An antibody Fv against a Brucella dehydratase

The site posed a problem of mixed chemistry: a largely helical surface where aromatic and aliphatic side chains lay beside lysines, an arginine and exposed backbone groups. A binder had to cover the greasy parts without stranding the polar ones. The target was the putative pterin-4-alpha-carbinolamine dehydratase of Brucella melitensis biotype 2. All structures and binding effects here came from computation, not experiment.

Target: MARNRLTESEMNEALRALDGWQKVDGREAITRSFKFKDFSTAFGFMAQAALYAEKLDHHPEWFNAYNRVDVTLATHSENGVTELDIKMARKMNAIAG

Starting Fv: VH: QVQLVQSGAEVKKPGSSVKVSCKASGGIFSDYLIHWVRQAPGQGLEWMGIISPKMGMAYYNQRFKGRVTITADESTSTAYMELSSLRSEDTAVYYCARLVVNDDLALIVDVWGQGTLVTVSS VL: DIVMTQTPLSLSVTPGQPASISCRSSQSSLNSEAWLLLHWYLQKPGQSPQLLIYEASNRFSGVPDRFSGSGSGTDFTLKISRVEAEDVGVYYCMQNPQGRLTFGQGTKLEIK

In silico complex, binder last:
Amino acid sequence: MARNRLTESEMNEALRALDGWQKVDGREAITRSFKFKDFSTAFGFMAQAALYAEKLDHHPEWFNAYNRVDVTLATHSENGVTELDIKMARKMNAIAG
Amino acid sequence: QVQLVQSGAEVKKPGSSVKVSCKASGGIFSDYLIHWVRQAPGQGLEWMGIISPKMGMAYYNQRFKGRVTITADESTSTAYMELSSLRSEDTAVYYCARLVVNDDLALIVDVWGQGTLVTVSS
Amino acid sequence: DIVMTQTPLSLSVTPGQPASISCRSSQSSLNSEAWLLLHWYLQKPGQSPQLLIYEASNRFSGVPDRFSGSGSGTDFTLKISRVEAEDVGVYYCMQNPQGRLTFGQGTKLEIK
């Protein structure tokens, strides 16, 4: 489940399995931009992701403009990316369809 | 334990509207999303829309756009679905169902209301 | 615009015999996590749908172990190892990308 900060090797391996996610330049974080048909669909994605984030007690940094949702994941208490961020990213990919 | 209890059966004339209620008990209502699904006699399940009671925002199956309004009242833990300009084809059982995150961290629709029969006839 | 296709649409099973229901999603572009969106429901006569299997293969609380689910990508299967009289009803597969619910047409199971 939740784990300590991933090593560089562990992060690179996890990212190979995560469609659309990449490292943030100059920061220990991962990011993906999602694009949907319209605002309602983007909201549906965010609403489901928010339920999951709340249950996990692990919240994304995100921005929504119309049909686009930009997401950044990091674990602040570990100053890096953890298994929680990978788990969140995987679930967000599933929700997005 | 969580229950969803819906309002009783209704008989309506074509051109009128119906508003079905869905009261949640147990759990934390703002932790749910509430779906509405209908089933015409002898037919399958048709999704109508969903609401986030916490955010007060709903979105709908485009087949019903302009005719369906879904709302929620957090103070009474109740969701509502209103369908307007009723036609005989709208005769169906209407269900509410909750989307929640379970202890295995899965997003599931696990609890359904008992259903509300709406009959549209002249 | 996902279409979920179930086969067969109806089956009649001798008690104690196995049953198998297939569900295929029309959306071939789903990511490798598509199984996280696939769920199975049973609607017994006169009742609301009840969750049987979530995320393709996990049994919901209280569901007997004779029910199992499998599959990935676009093809999913529900199996009942030994059908019992209480299993009568209509079985639905469902996927929920972006919080939109798409159900299969249903498979009616009857006892011979």
């Amino acid at each position: 489940m939740a784990r300590n900060r991933l090593t560089e090797s562990e992060m690179n391996e996890a990212l190979r399995a995560l469609d659309g996610w990449q490292k943030v330049d100059g920061r220990e974080a991962i990011t993906r931009s999602f694009k949907f048909k319209d605002f309602s669909t983007a909201f549906g994605f965010m609403a489901q992701a928010a339920l999951y984030a709340e249950k996990l007690d692990h919240h994304p940094e995100w921005f929504n403009a119309y049909n686009r949702v930009d997401v950044t994941l990091a674990t602040h208490s570990e100053n890096g990316v953890t298994e929680l961020d990978i788990k969140m990213a995987r679930k967000m990919n599933a929700i997005a369809g | 334990q969580v229950q969803l209890v819906q309002s009783g059966a209704e008989v309506k004339k074509p051109g009128s509207s119906v508003k079905v209620s869905c009261k949640a008990s147990g759990g934390i209502f703002s932790d749910y999303l509430i779906h509405w699904v209908r089933q015409a006699p002898g037919q399958g399940l048709e999704w109508m829309g969903i609401i986030s009671p916490k955010m007060g925002m709903a979105y709908y199956n485009q087949r019903f756009k302009g005719r369906v309004t879904i709302t929620a009242d957090e103070s009474t833990s109740t969701a509502y679905m209103e369908l307007s300009s009723l036609r005989s084809e709208d005769t169906a059982v209407y269900y509410c169902a909750r989307l929640v995150v379970n202890d295995d961290l899965a997003l599931i629709v696990d609890v359904w209301g008992q259903g509300t029969l709406v009959t549209v006839s002249s | 615009d996902i279409v979920m296709t179930q086969t067969p649409l109806s089956l009649s099973v001798t008690p104690g015999q196995p049953a198998s229901i297939s569900c295929r999603s029309s959306q071939s572009s789903l990511n490798s996590e598509a199984w996280l969106l696939l769920h199975w429901y049973l609607q017994k006569p006169g009742q609301s749908p009840q969750l049987l299997i979530y995320e393709a293969s996990n049994r919901f609380s209280g569901v007997p172990d004779r029910f199992s689910g499998s599959g990935s990508g676009t093809d999913f299967t529900l199996k009942i190892s030994r059908v019992e009289a209480e299993d009568v009803g209509v079985y639905y597969c469902m996927q929920n990308p972006q919080g939109r619910l798409t159900f299969g047409q249903g498979t009616k199971l009857e006892i011979k």

Numbering is sequential along each chain. At the start, heavy M55, M57 and Y59 gathered around target F43, while heavy L33, L99, V101 and L107 surrounded target L51. The light chain lay against the target's C-terminal end. Each design was made from the best one so far, called the parent.

1. Heavy D103E scored level with the parent and was not kept. The aspartate, in CDR-H3, had formed a salt bridge with target K55, whereas the longer glutamate found no lasting partner. Either the bridge mattered little or new contacts, such as heavy L105 against target L56, offset its loss.

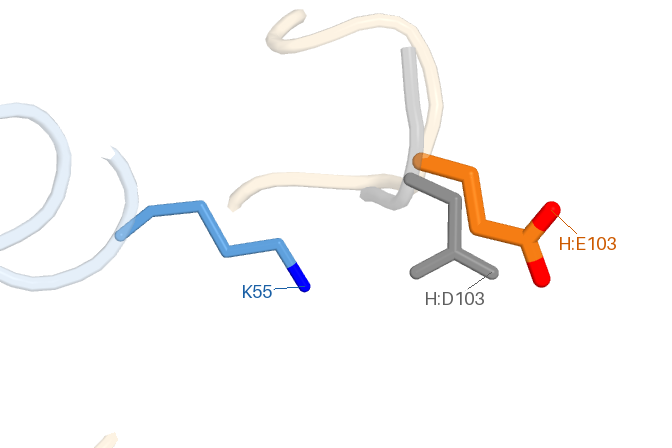
Heavy D103E beside target K55, with the old side chain gray, the new one orange and the target blue. The close-ups each come from a single predicted structure, whose polar contacts are dashed; the text counts only contacts that most of the models share.

2. Heavy M55V/L107T with light N31Y made no real difference, and the parent stayed. In CDR-H2, valine still met target F43. In CDR-H3, threonine traded the leucine's hydrophobic contacts with target L51 and I95 for packing against Q48 and a hydrogen bond to K91. In CDR-L1, tyrosine replaced a loosely engaged asparagine and hydrogen-bonded to the target backbone at R90, N93 and A94. Gains and losses may have cancelled.

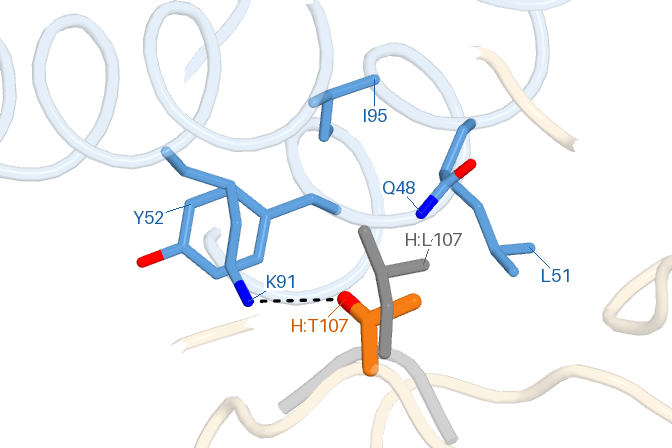
Heavy L107T with target Q48, L51, Y52, K91 and I95.

3. Heavy M57I tied with the parent and was set aside. This CDR-H2 methionine had spanned target F39 and F43. The shorter, branched isoleucine reached only F43, and heavy M55 lost touch with that ring. Thinner coverage of the aromatic patch seemed tolerable, perhaps helped by new CDR-H3 packing against target L56 and K91.

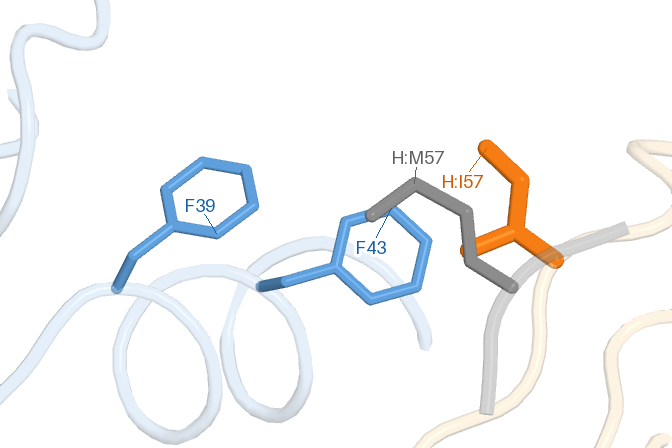
Heavy M57I with target F39 and F43.

4. Light Q98L scored below the parent and was dropped. Like the CDR-L3 glutamine, leucine rested against target F36, T41 and A96 and made a main-chain hydrogen bond with I95. Its nonpolar side chain, however, could not supply the glutamine's hydrogen bond to the backbone of target A96, the likeliest reason for the decline.

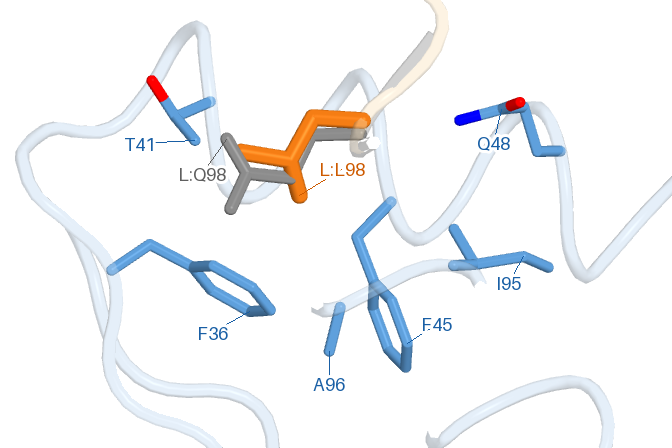
Light Q98L among target F36, T41, I95 and A96.

5. With heavy M55Y/M57I and light Q98H, the design scored below the parent and was discarded. Both new heavy residues touched target F43, but the contact with F39 was gone. Histidine kept the contact with target T41 and the main-chain bond to I95, while losing F36 and A96, hydrogen bond included. That echoed design 4, although no single mutation could be blamed.

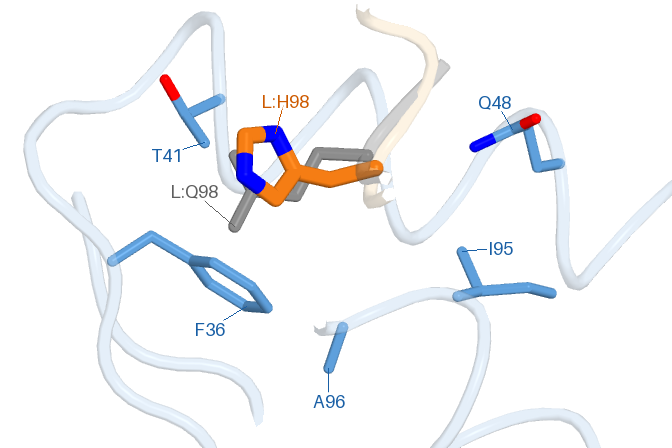
Light Q98H with target F36, T41, Q48, I95 and A96.

6. Heavy M57F/L105G with light R100L scored above the parent, and all three were carried forward. Phenylalanine covered target F39 and F43 as methionine had, now ring against ring. Glycine in CDR-H3 gave up packing against target K87 but retained the backbone hydrogen bond to K91, which needed no side chain. In CDR-L3, leucine only grazed target T41, to which arginine had hydrogen-bonded. Aromatic packing, a freer loop or less positive charge near a basic surface could each have helped.

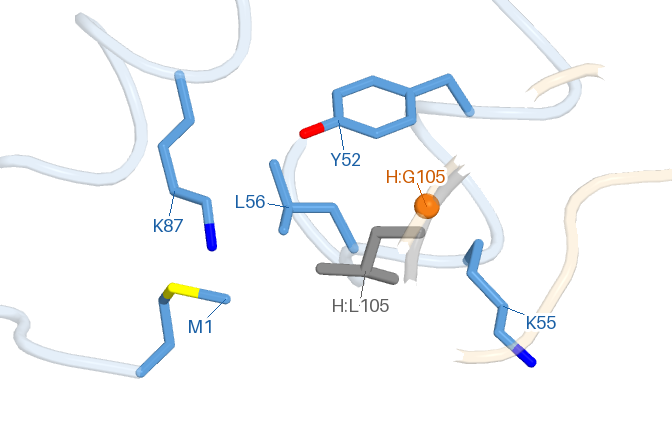
Heavy L105G with target Y52, K55, L56 and K87.

7. Heavy F57M, a reversion, scored below the new parent, so phenylalanine remained. Methionine held target F43 but not F39, and light Q98 and E33 lost packing against target A96 and R90, respectively. This suggested that the rigid ring had contributed to the previous gain, at least in this background.

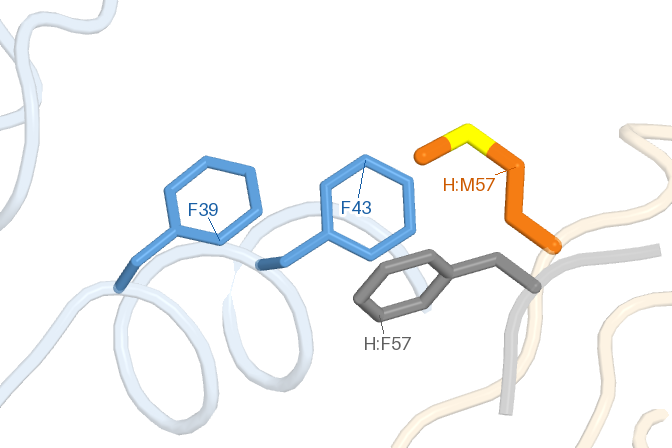
Heavy F57M with target F39 and F43.

8. Light P97Y scored about the same as the parent and was not adopted. The CDR-L3 proline had only brushed the target, whereas tyrosine lay against target A96 and G97. The backbone hydrogen bond to target Q48 also passed from light N96 to light Q98. Covering more of the target's terminus brought no evident benefit.

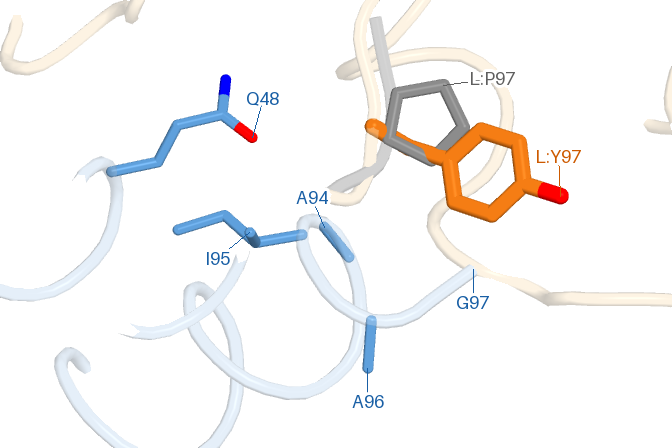
Light P97Y near target A94, I95, A96 and G97.

9. Heavy D103E, tried on this parent, came out even and was left behind. This time glutamate preserved the salt bridge with target K55. Since design 1 had lost the bridge with the same outcome, that pairing appeared to carry little weight.

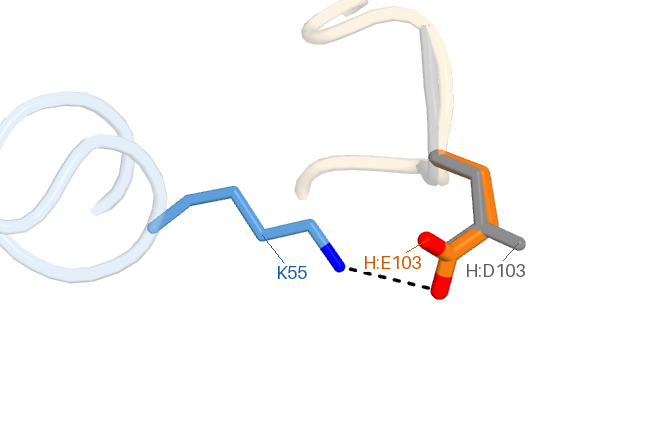
Heavy D103E with target K55.

10. Light L36M scored above the parent and replaced it. At this framework position, leucine had touched only target A94, while methionine extended to R90 and K91 as well. Its flexible, unbranched chain probably suited the aliphatic stems of those basic residues. Heavy L99 also regained contact with target Q48.

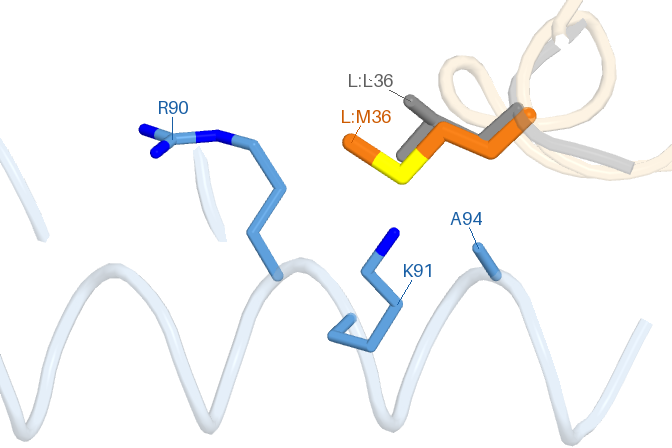
Light L36M with target R90, K91 and A94.

11. For light N96D the result was a tie, and the parent was retained. The CDR-L3 asparagine had made a backbone hydrogen bond to target Q48, which aspartate scarcely reached. Heavy F57 also slipped off target F39, and heavy Y59 off target S40, without apparent cost.

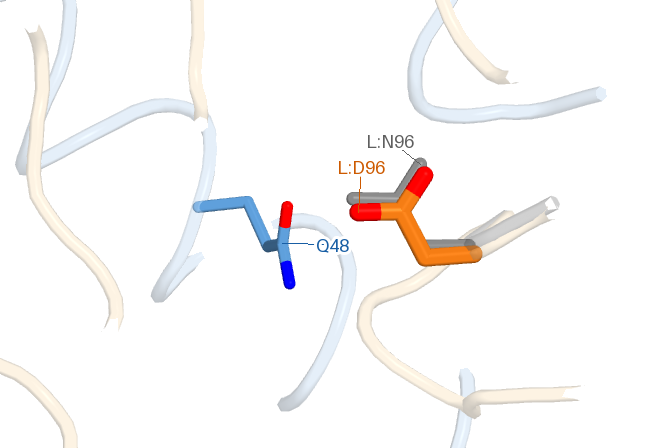
Light N96D with target Q48.

12. Heavy D103Q scored neither above nor below the parent and was not kept. Neutral glutamine abolished the salt bridge, leaving only a glancing contact with target K55. The charge thus seemed dispensable, as often happens when water competes for a surface ion pair.

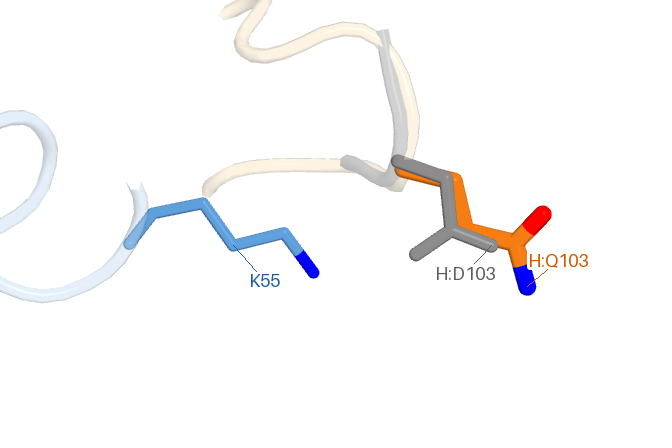
Heavy D103Q with target K55.

13. Heavy F57M, now alongside light M36, matched the parent, which stayed in place. Unlike in design 7, methionine reached both target F39 and F43, and hydrogen bonds appeared from heavy Q62 to target D38 and from light S32 to target D19. These may have compensated for the ring. Contact with target F39 could not alone explain the difference, because designs 3 and 11 had lost it without penalty.

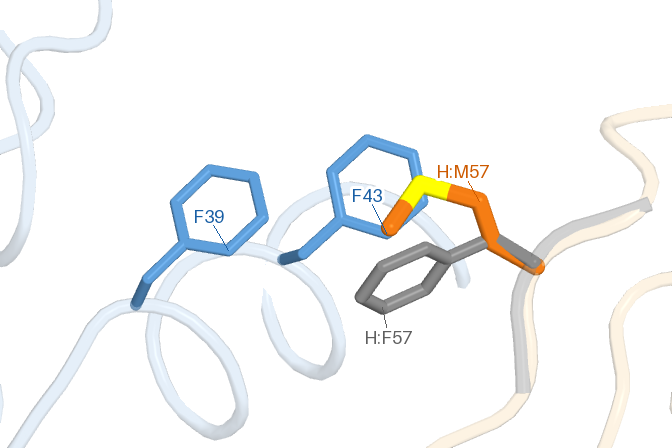
Heavy F57M beside target F39 and F43.

14. Heavy S52D scored above the parent and was kept. The CDR-H2 serine had made no persistent contact, and aspartate merely skimmed target A47, while light N96 lost its bond to target Q48. The contacts did not explain this gain.

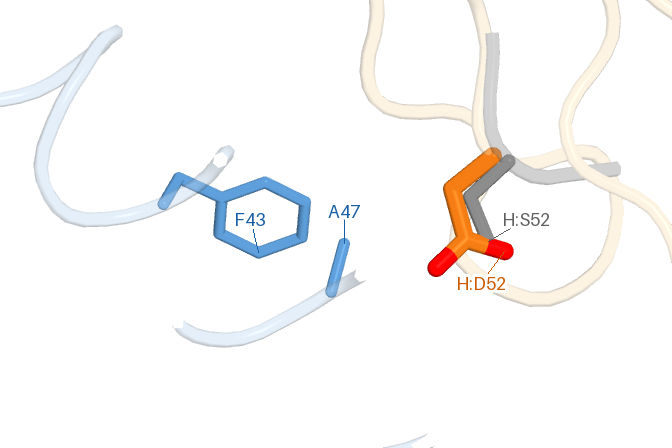
Heavy S52D with target F43 and A47.

Design 14 was the best overall, carrying heavy S52D/M57F/L105G and light L36M/R100L. It scored far above the starting Fv, and its interface was predicted with confidence.

Final Fv: VH: QVQLVQSGAEVKKPGSSVKVSCKASGGIFSDYLIHWVRQAPGQGLEWMGIIDPKMGFAYYNQRFKGRVTITADESTSTAYMELSSLRSEDTAVYYCARLVVNDDGALIVDVWGQGTLVTVSS VL: DIVMTQTPLSLSVTPGQPASISCRSSQSSLNSEAWMLLHWYLQKPGQSPQLLIYEASNRFSGVPDRFSGSGSGTDFTLKISRVEAEDVGVYYCMQNPQGLLTFGQGTKLEIK

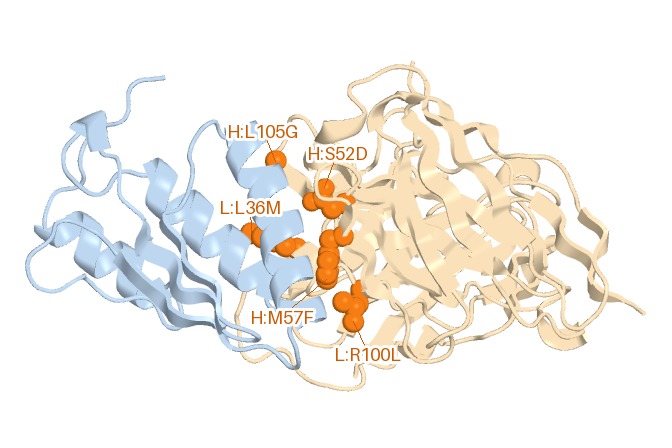
The final complex, with the target pale blue, the binder pale orange and side chains changed from the start as orange spheres.

The predictions favored a hydrophobic heavy-chain core, with L33, V101 and L107 around target L51, and M55 and F57 on the patch formed by target F39 and F43. Phenylalanine was the safer choice at heavy 57, though its advantage depended on background. On the light chain they favored methionine at 36, along target R90, K91 and A94, and glutamine at 98, hydrogen-bonded to the backbone of target A96. Light E33 and E55 paired with target R90 and K91 but were never varied.

Aspartate was preferred at heavy 52 for unclear reasons, while heavy G105 and light L100 were supported only as part of a combination. Heavy 103 accepted either acid or glutamine, and extra aromatic bulk at light 97 added nothing. The main thing to avoid, for predicted binding, was a side chain at light 98 that gave up the hydrogen bond to the target backbone.